The starting design was an 84-residue helical minibinder against a putative nucleotidyltransferase from Desulfosporosinus. Structures and effects on binding all came from prediction, so they are presumably reasonable guesses, but none was measured.

Target sequence: MKGGIRITSIETKLLHRLEHLDEGQKNELLEFADGLIKSKGLPPVQDVLSLEDIKNTIVPYCTEYPIRKIGIFGSYARGEADEESDIDLVIEFDGEIGLLAFSGLKARLETSLKRKVDLAEPVTMFERIRTNMEKEVIVIYEKNNNDTCS

Starting binder sequence: SEFEELFEAVQSAEPEDIVDASDRLIRAFEESVDEIEPGSEEMREMLMYMDRLHNYVSRNVEDEKERKRLNAKLRQLFLRALSR

Structure prediction before any mutation:
């Protein structure tokens, strides 16, 4: 009796058929599969968010708060996230933000994304950690500054 | 309390000493944040002094690099305390 990934010919056939479907058709299949899961009395599947969904959720906050730059790093940036993964964000501010406003931003992001969110600032990272983050970070918002001559 | 005494030291510091005094208080927060009982009066006092220090640093630390560093540490500690 072995644990591990089980790959069957049916899963392989499904993958081949997906190659012929557009995104709308794939969404119809997801809805059908969700319906089957619900009919079995199972809890809803929580999917891994796409980077585009994360970006579209976060960008509106970037005009409400003094955010200069924000990026995704960690498992989401590496394509290794699963349904249990936290969303690791690195953020830079270009104005003052108080402690309550900062904690409120984290809480609002968690509510909107329905995931735990780790907010990190580059200045508080140990150098090794910051260097590793910089190798993988995907910038999702950066405010245009007028200092383009540097 | 230790936080009160350390914050008074920040307020009394000469301008060239504010950063070092602030780092001492921050270190006290770092050492305490996981040891203080959630919801206690001591936890509320620590959160209050974190906020006071943040405001003081914002108004009195002229070096932008040091001001940003200190305030980022305070934000990180504040989140850590609240997650308790």

The binder met the target with its third and fourth helices. From helix 3, His54 hydrogen-bonded to the backbone of target Ile97 and lay against Leu99, while Ser58 hydrogen-bonded to Glu96. Along helix 4, Arg69, Ala72, Arg75, Phe78 and Leu79 covered a patch reaching from target Val123 and Glu121 across to Leu99, Leu100, Phe102, Ser103 and Lys106. Changes were always made to the binder, and each candidate was built on and compared with the best design so far, called the reference.

The first candidate carried Lys68His, in helix 4, where the lysine had grazed target Phe93 and Val123. Predicted engagement of the target persisted essentially unchanged. The histidine ring settled against Val123, but this peripheral contact apparently added little, and the change was not kept.

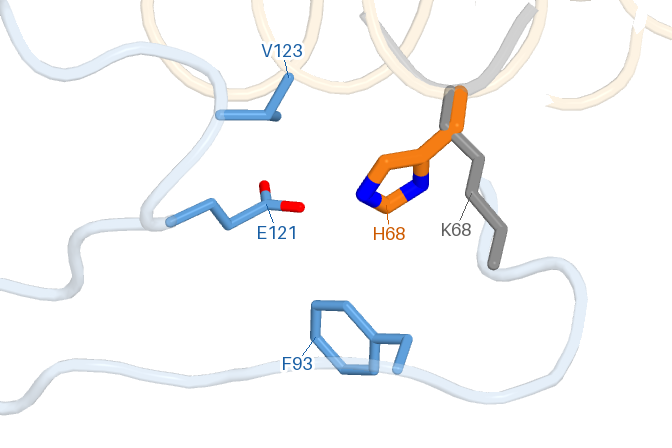
Lys68His near target Phe93, Glu121 and Val123, with the old side chain in gray, the new one in orange and target residues in blue. Each close-up shows one of several predicted models, with close polar atoms joined by dashes; the discussion ignores those that don't recur across predictions.

Arg75Leu replaced an arginine that lay against target Phe93, Ile97, Leu99 and Phe102 and formed a salt bridge with Glu121. With this change, binding would probably be severely compromised. The model could no longer place the binder with confidence. Leucine is hydrophobic, but it probably lacked the reach and charge needed to cross the nonpolar patch and pair with Glu121.

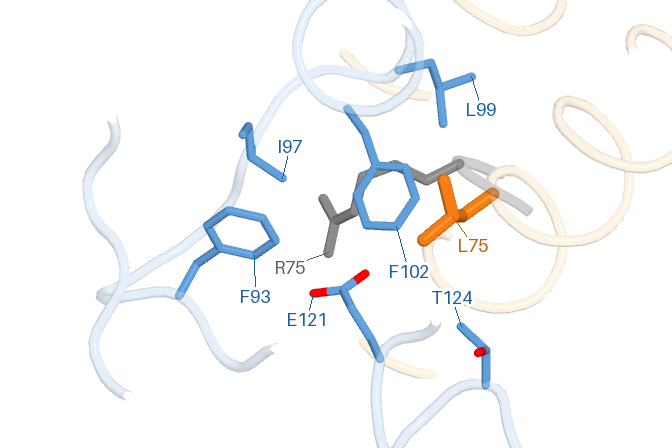
Arg75Leu with target Phe93, Ile97, Leu99, Phe102 and Glu121.

The next candidate combined His54Phe, at the residue touching target Ile97 and Leu99, with Glu64Lys, which had no lasting target contact. Its predicted affinity was maintained, and the reference stayed. Phe54 rested on Gly98 and Leu99, while Lys64 remained clear of the target. The hydrogen bonds to Ile97 and from binder Ser58 to Glu96 both disappeared, so added packing may have offset lost polar contacts.

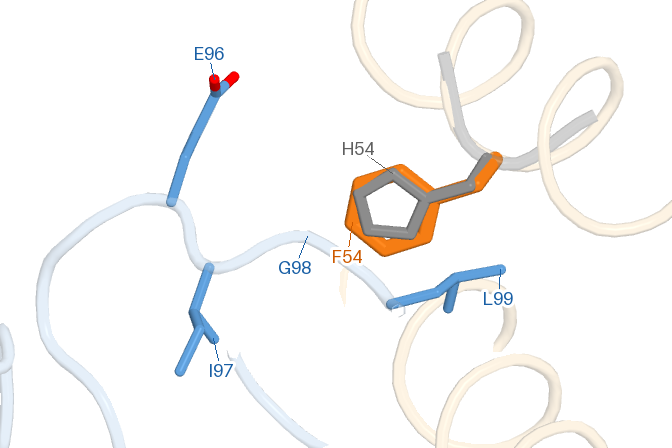
His54Phe beside target Glu96, Ile97, Gly98 and Leu99.

Tyr56His altered a helix 3 residue with no persistent contact to the target. The model suggested that it did not affect recognition. The histidine made no steady contact either, which probably explained the result, and it was not retained.

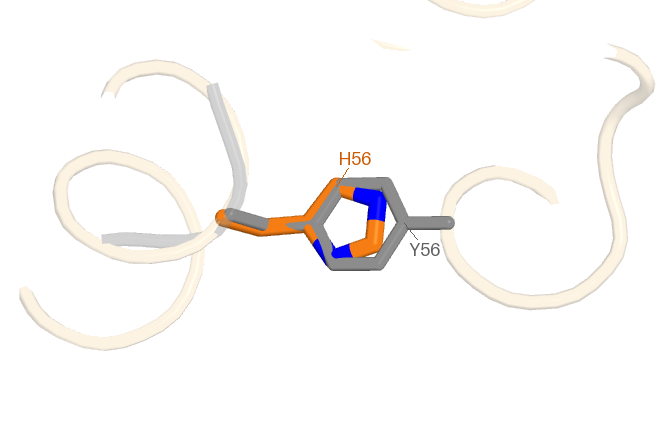
Tyr56His, with no target residue near enough to be drawn.

Arg69Asn and Phe78Tyr were made together. The arginine had leaned on target Val123, and the phenylalanine on Leu99, Leu100 and Ser103. With both in place, predicted binding was about the same as for the reference, and neither was kept. Asn69 still reached Val123, and Tyr78 held on to Leu99 and Ser103 but not Leu100. Position 69 thus seemed not to need a positive charge, and tyrosine preserved the aromatic ring at 78.

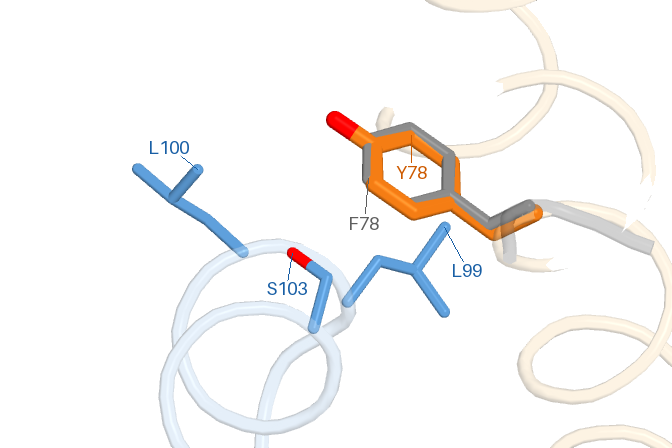
Phe78Tyr with target Leu99, Leu100 and Ser103.

Arg75Phe put an aromatic ring in place of the arginine spanning target Phe102, its nonpolar neighbors and Glu121. The change seemed highly unfavorable to predicted binding, and no reliable pose emerged. Like leucine, phenylalanine cannot form a salt bridge, which suggested that hydrophobic bulk alone did not satisfy this site.

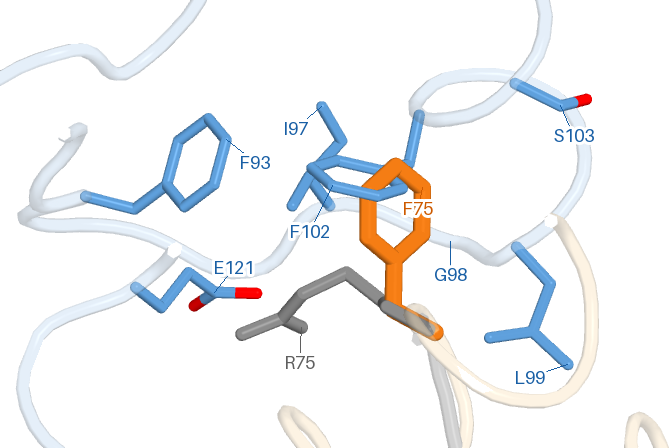
Arg75Phe laid onto the earlier design's pose, with target Phe93, Ile97, Leu99, Phe102 and Glu121.

Another candidate joined Arg67Thr, Ala72Val and Leu82Lys. Ala72 had sat against target Glu121, while Arg67 and Leu82 had only brushed Glu96 and Ser103, respectively. Modelled engagement waned sharply, and the binder's placement became uncertain. A branched valine may have crowded Glu121, the partner of binder Arg75, though any of the three changes could have been responsible.

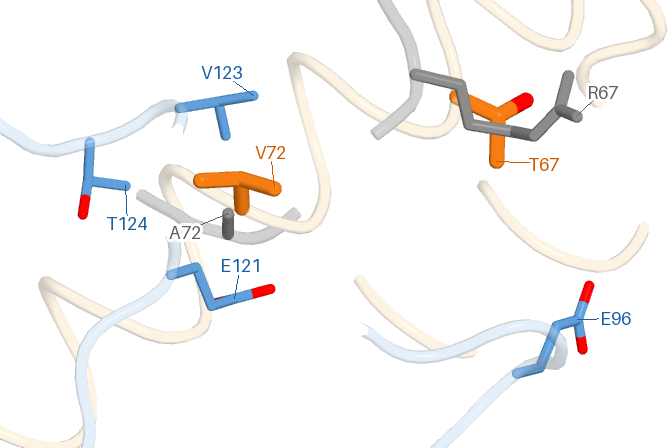
Ala72Val and Arg67Thr with target Glu96, Glu121, Val123 and Thr124.

Asp51Glu and Lys73Met changed residues at the rim that lightly touched target Leu99 and Thr124, respectively. If both were made, binding would probably be improved, and this candidate became the reference. The longer Glu51 skimmed Leu100 as well as Leu99, and Met73 remained in slight contact with Thr124. These contacts hardly explained the gain. Glutamate favors helices more than aspartate does, which may have helped, but neither change was tested alone.

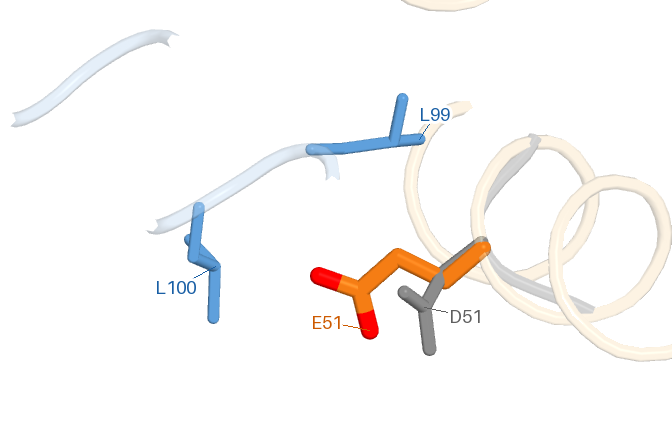
Asp51Glu near target Leu99 and Leu100.

Leu79Val shortened a side chain that rested on target Phe102, Ser103 and Lys106. Predicted affinity increased, and Val79 was carried forward with Glu51 and Met73. Valine kept the same partners, although the hydrogen bond from binder Ser58 to target Glu96 was lost. The smaller side chain perhaps let helix 4 sit more comfortably against the target's helix.

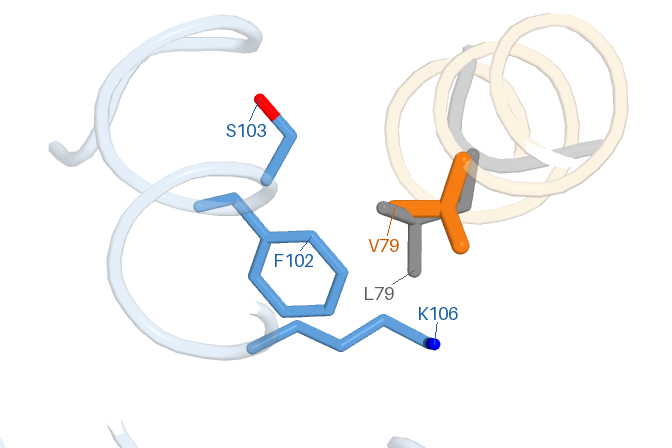
Leu79Val against target Phe102, Ser103 and Lys106.

Lys68Leu, Leu74Met and Phe78Leu came as a set. Lys68 had grazed target Val123 and Leu74 had grazed Leu99, whereas Phe78 had covered Leu99, Leu100 and Ser103. The model suggested that the set greatly hindered recognition, and it found no dependable binding arrangement. Loss of the broad ring at 78 was a plausible cause, since the tyrosine variant had held up, but the other changes could not be excluded.

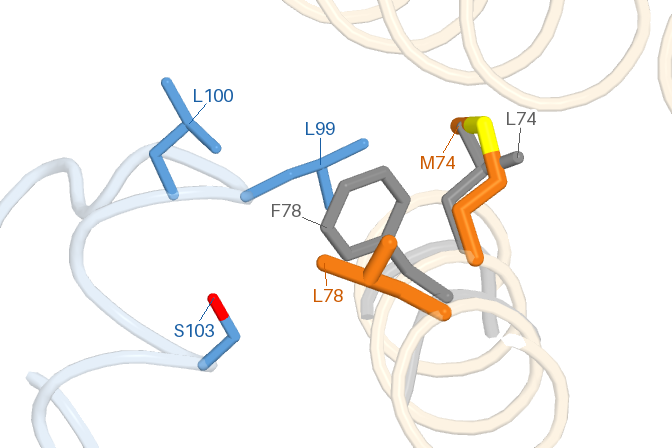
Phe78Leu and Leu74Met with target Leu99, Leu100 and Ser103.

His54Asn, Ala72Tyr and Arg75Val followed. In this reference, His54 touched target Leu99 and Ala72 touched Glu121. Arg75 lay on Ile97, Leu99 and Phe102, hydrogen-bonded to the Ile97 backbone and paired with Glu121. With these changes, predicted binding was far weaker than for the reference, and the pose was unresolved. Losing the arginine was probably sufficient, given its earlier replacements, and a bulky tyrosine at 72 may have added crowding.

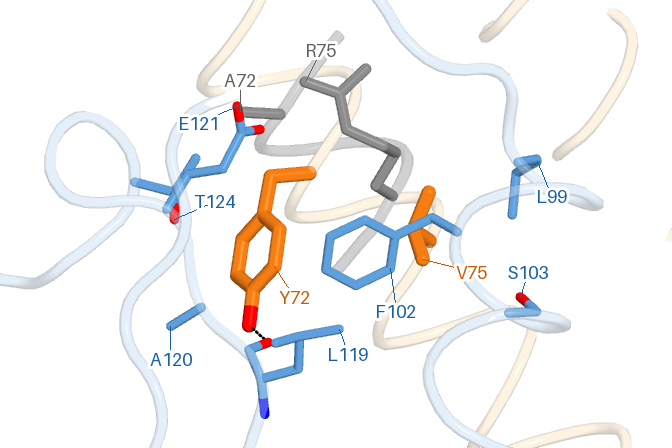
Arg75Val and Ala72Tyr with target Leu99, Phe102, Glu121 and Thr124.

Glu4Arg in helix 1 was paired with Arg59Lys in helix 3, both at positions without steady target contact. The pair seemed inconsequential for predicted binding and was left out. Neither new residue engaged the target, so even the charge reversal was presumably too remote to matter.

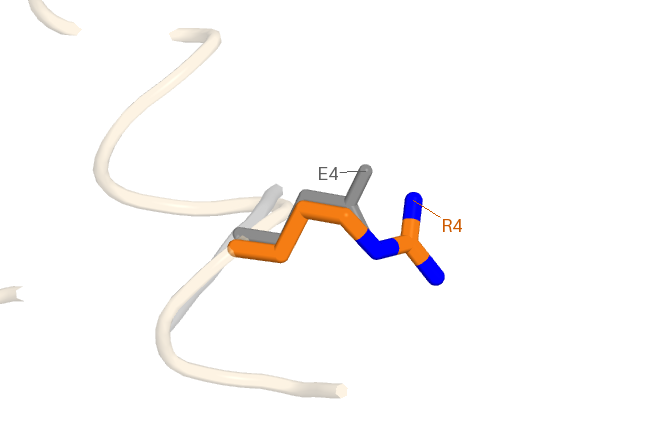
Glu4Arg, with no target residue close enough to appear.

Arg69Glu and Phe78Lys altered the residue on target Val123 and the ring over Leu99, Leu100 and Ser103. Predicted engagement fell steeply, leaving no trustworthy pose. A charged lysine was probably a poor match for the target's leucines, and Glu69 may also have been repelled by target Glu121. Their separate effects remained unknown.

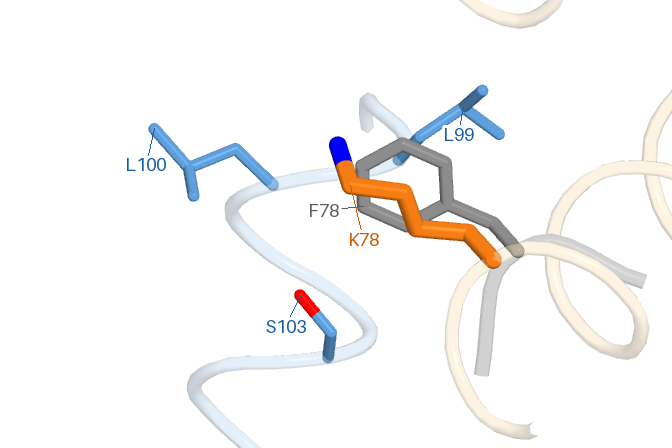
Phe78Lys with target Leu99, Leu100 and Ser103.

Glu14Pro changed a binder loop residue that had no regular contact with the target. Binding would probably be untouched by it, and the reference was retained. Pro14 also stayed off the interface, and the loop apparently accepted its more rigid backbone.

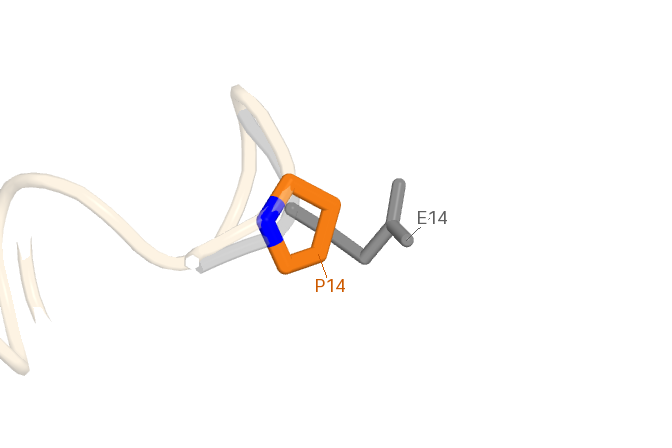
Glu14Pro, with no target residue within drawing range.

Leu74Tyr, Val79Leu and Leu82Gln were introduced together. Leu74 and Leu82 had marginal contacts with target Leu99 and Ser103, respectively, and Val79 sat on Phe102, Ser103 and Lys106. Predicted affinity decreased greatly. Yet Tyr74 and Leu79 kept their predecessors' partners, Gln82 gained a hydrogen bond to Ser103, and binder Arg75 regained contact with target Phe93. The contacts did not explain the drop. Undoing the favorable Leu79Val probably contributed, though the other changes may have done so too.

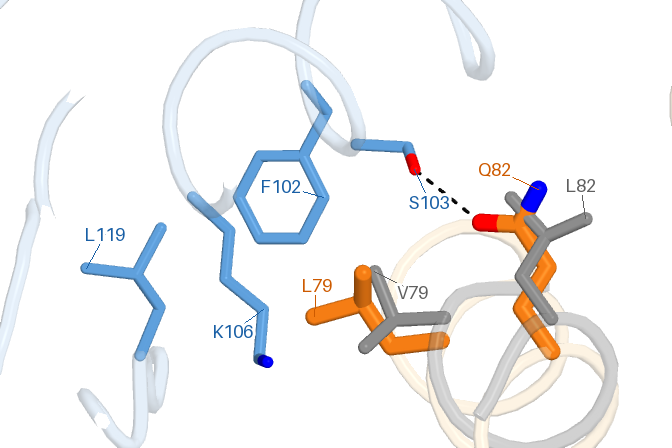
Val79Leu and Leu82Gln with target Phe102, Ser103 and Lys106.

Val10Ala was combined with His54Phe and Lys68His. Val10 had no steady target contact, His54 lay on target Leu99, and Lys68 just reached Val123. The model suggested that the combination enhanced recognition, and it became the reference. Phe54 covered Gly98 and Leu99, His68 rested on Val123, and Ala10 stayed off the interface. Both ring substitutions had appeared in neutral candidates earlier. Small gains may have added up, or Phe54 may have cost less now that the hydrogen bonds from positions 54 and 58 were already gone. An indirect effect of Ala10 was also possible.

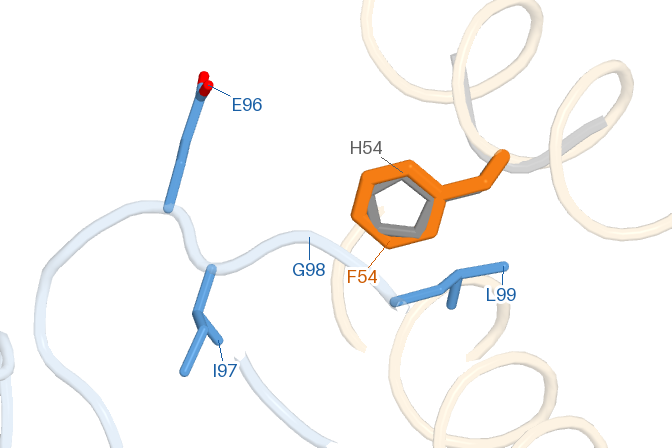
His54Phe with target Glu96, Ile97, Gly98 and Leu99.

This last candidate was the best overall, carrying Val10Ala, Asp51Glu, His54Phe, Lys68His, Lys73Met and Leu79Val. Its interface was modelled with confidence, and its predicted binding was far better than that of the starting design.

Final binder sequence: SEFEELFEAAQSAEPEDIVDASDRLIRAFEESVDEIEPGSEEMREMLMYMERLFNYVSRNVEDEKERHRLNAMLRQLFVRALSR

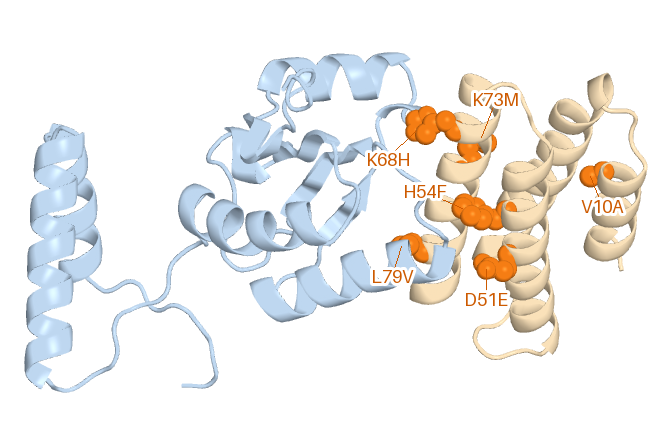
The whole final complex, with the target in pale blue, the binder in pale orange and side chains that differ from the start as orange spheres.

For this target, the predictions favored an interface built on binder helix 4, above all an arginine at 75 that crossed target Ile97, Leu99 and Phe102 to pair with Glu121. They also favored an aromatic ring at 78 over target Leu99 and Ser103, a compact valine at 79 against Phe102 and Lys106, and a small alanine at 72 beside Glu121. At the edges, the preferred combination had Phe54 on target Gly98 and Leu99, His68 and Arg69 on Val123, and Glu51 and Met73 in light contact. The clearest thing to avoid was a hydrophobic replacement for Arg75. Larger residues at 72 and nonaromatic ones at 78 also accompanied large predicted losses, though only alongside other changes, while candidates altered solely away from the interface made little difference.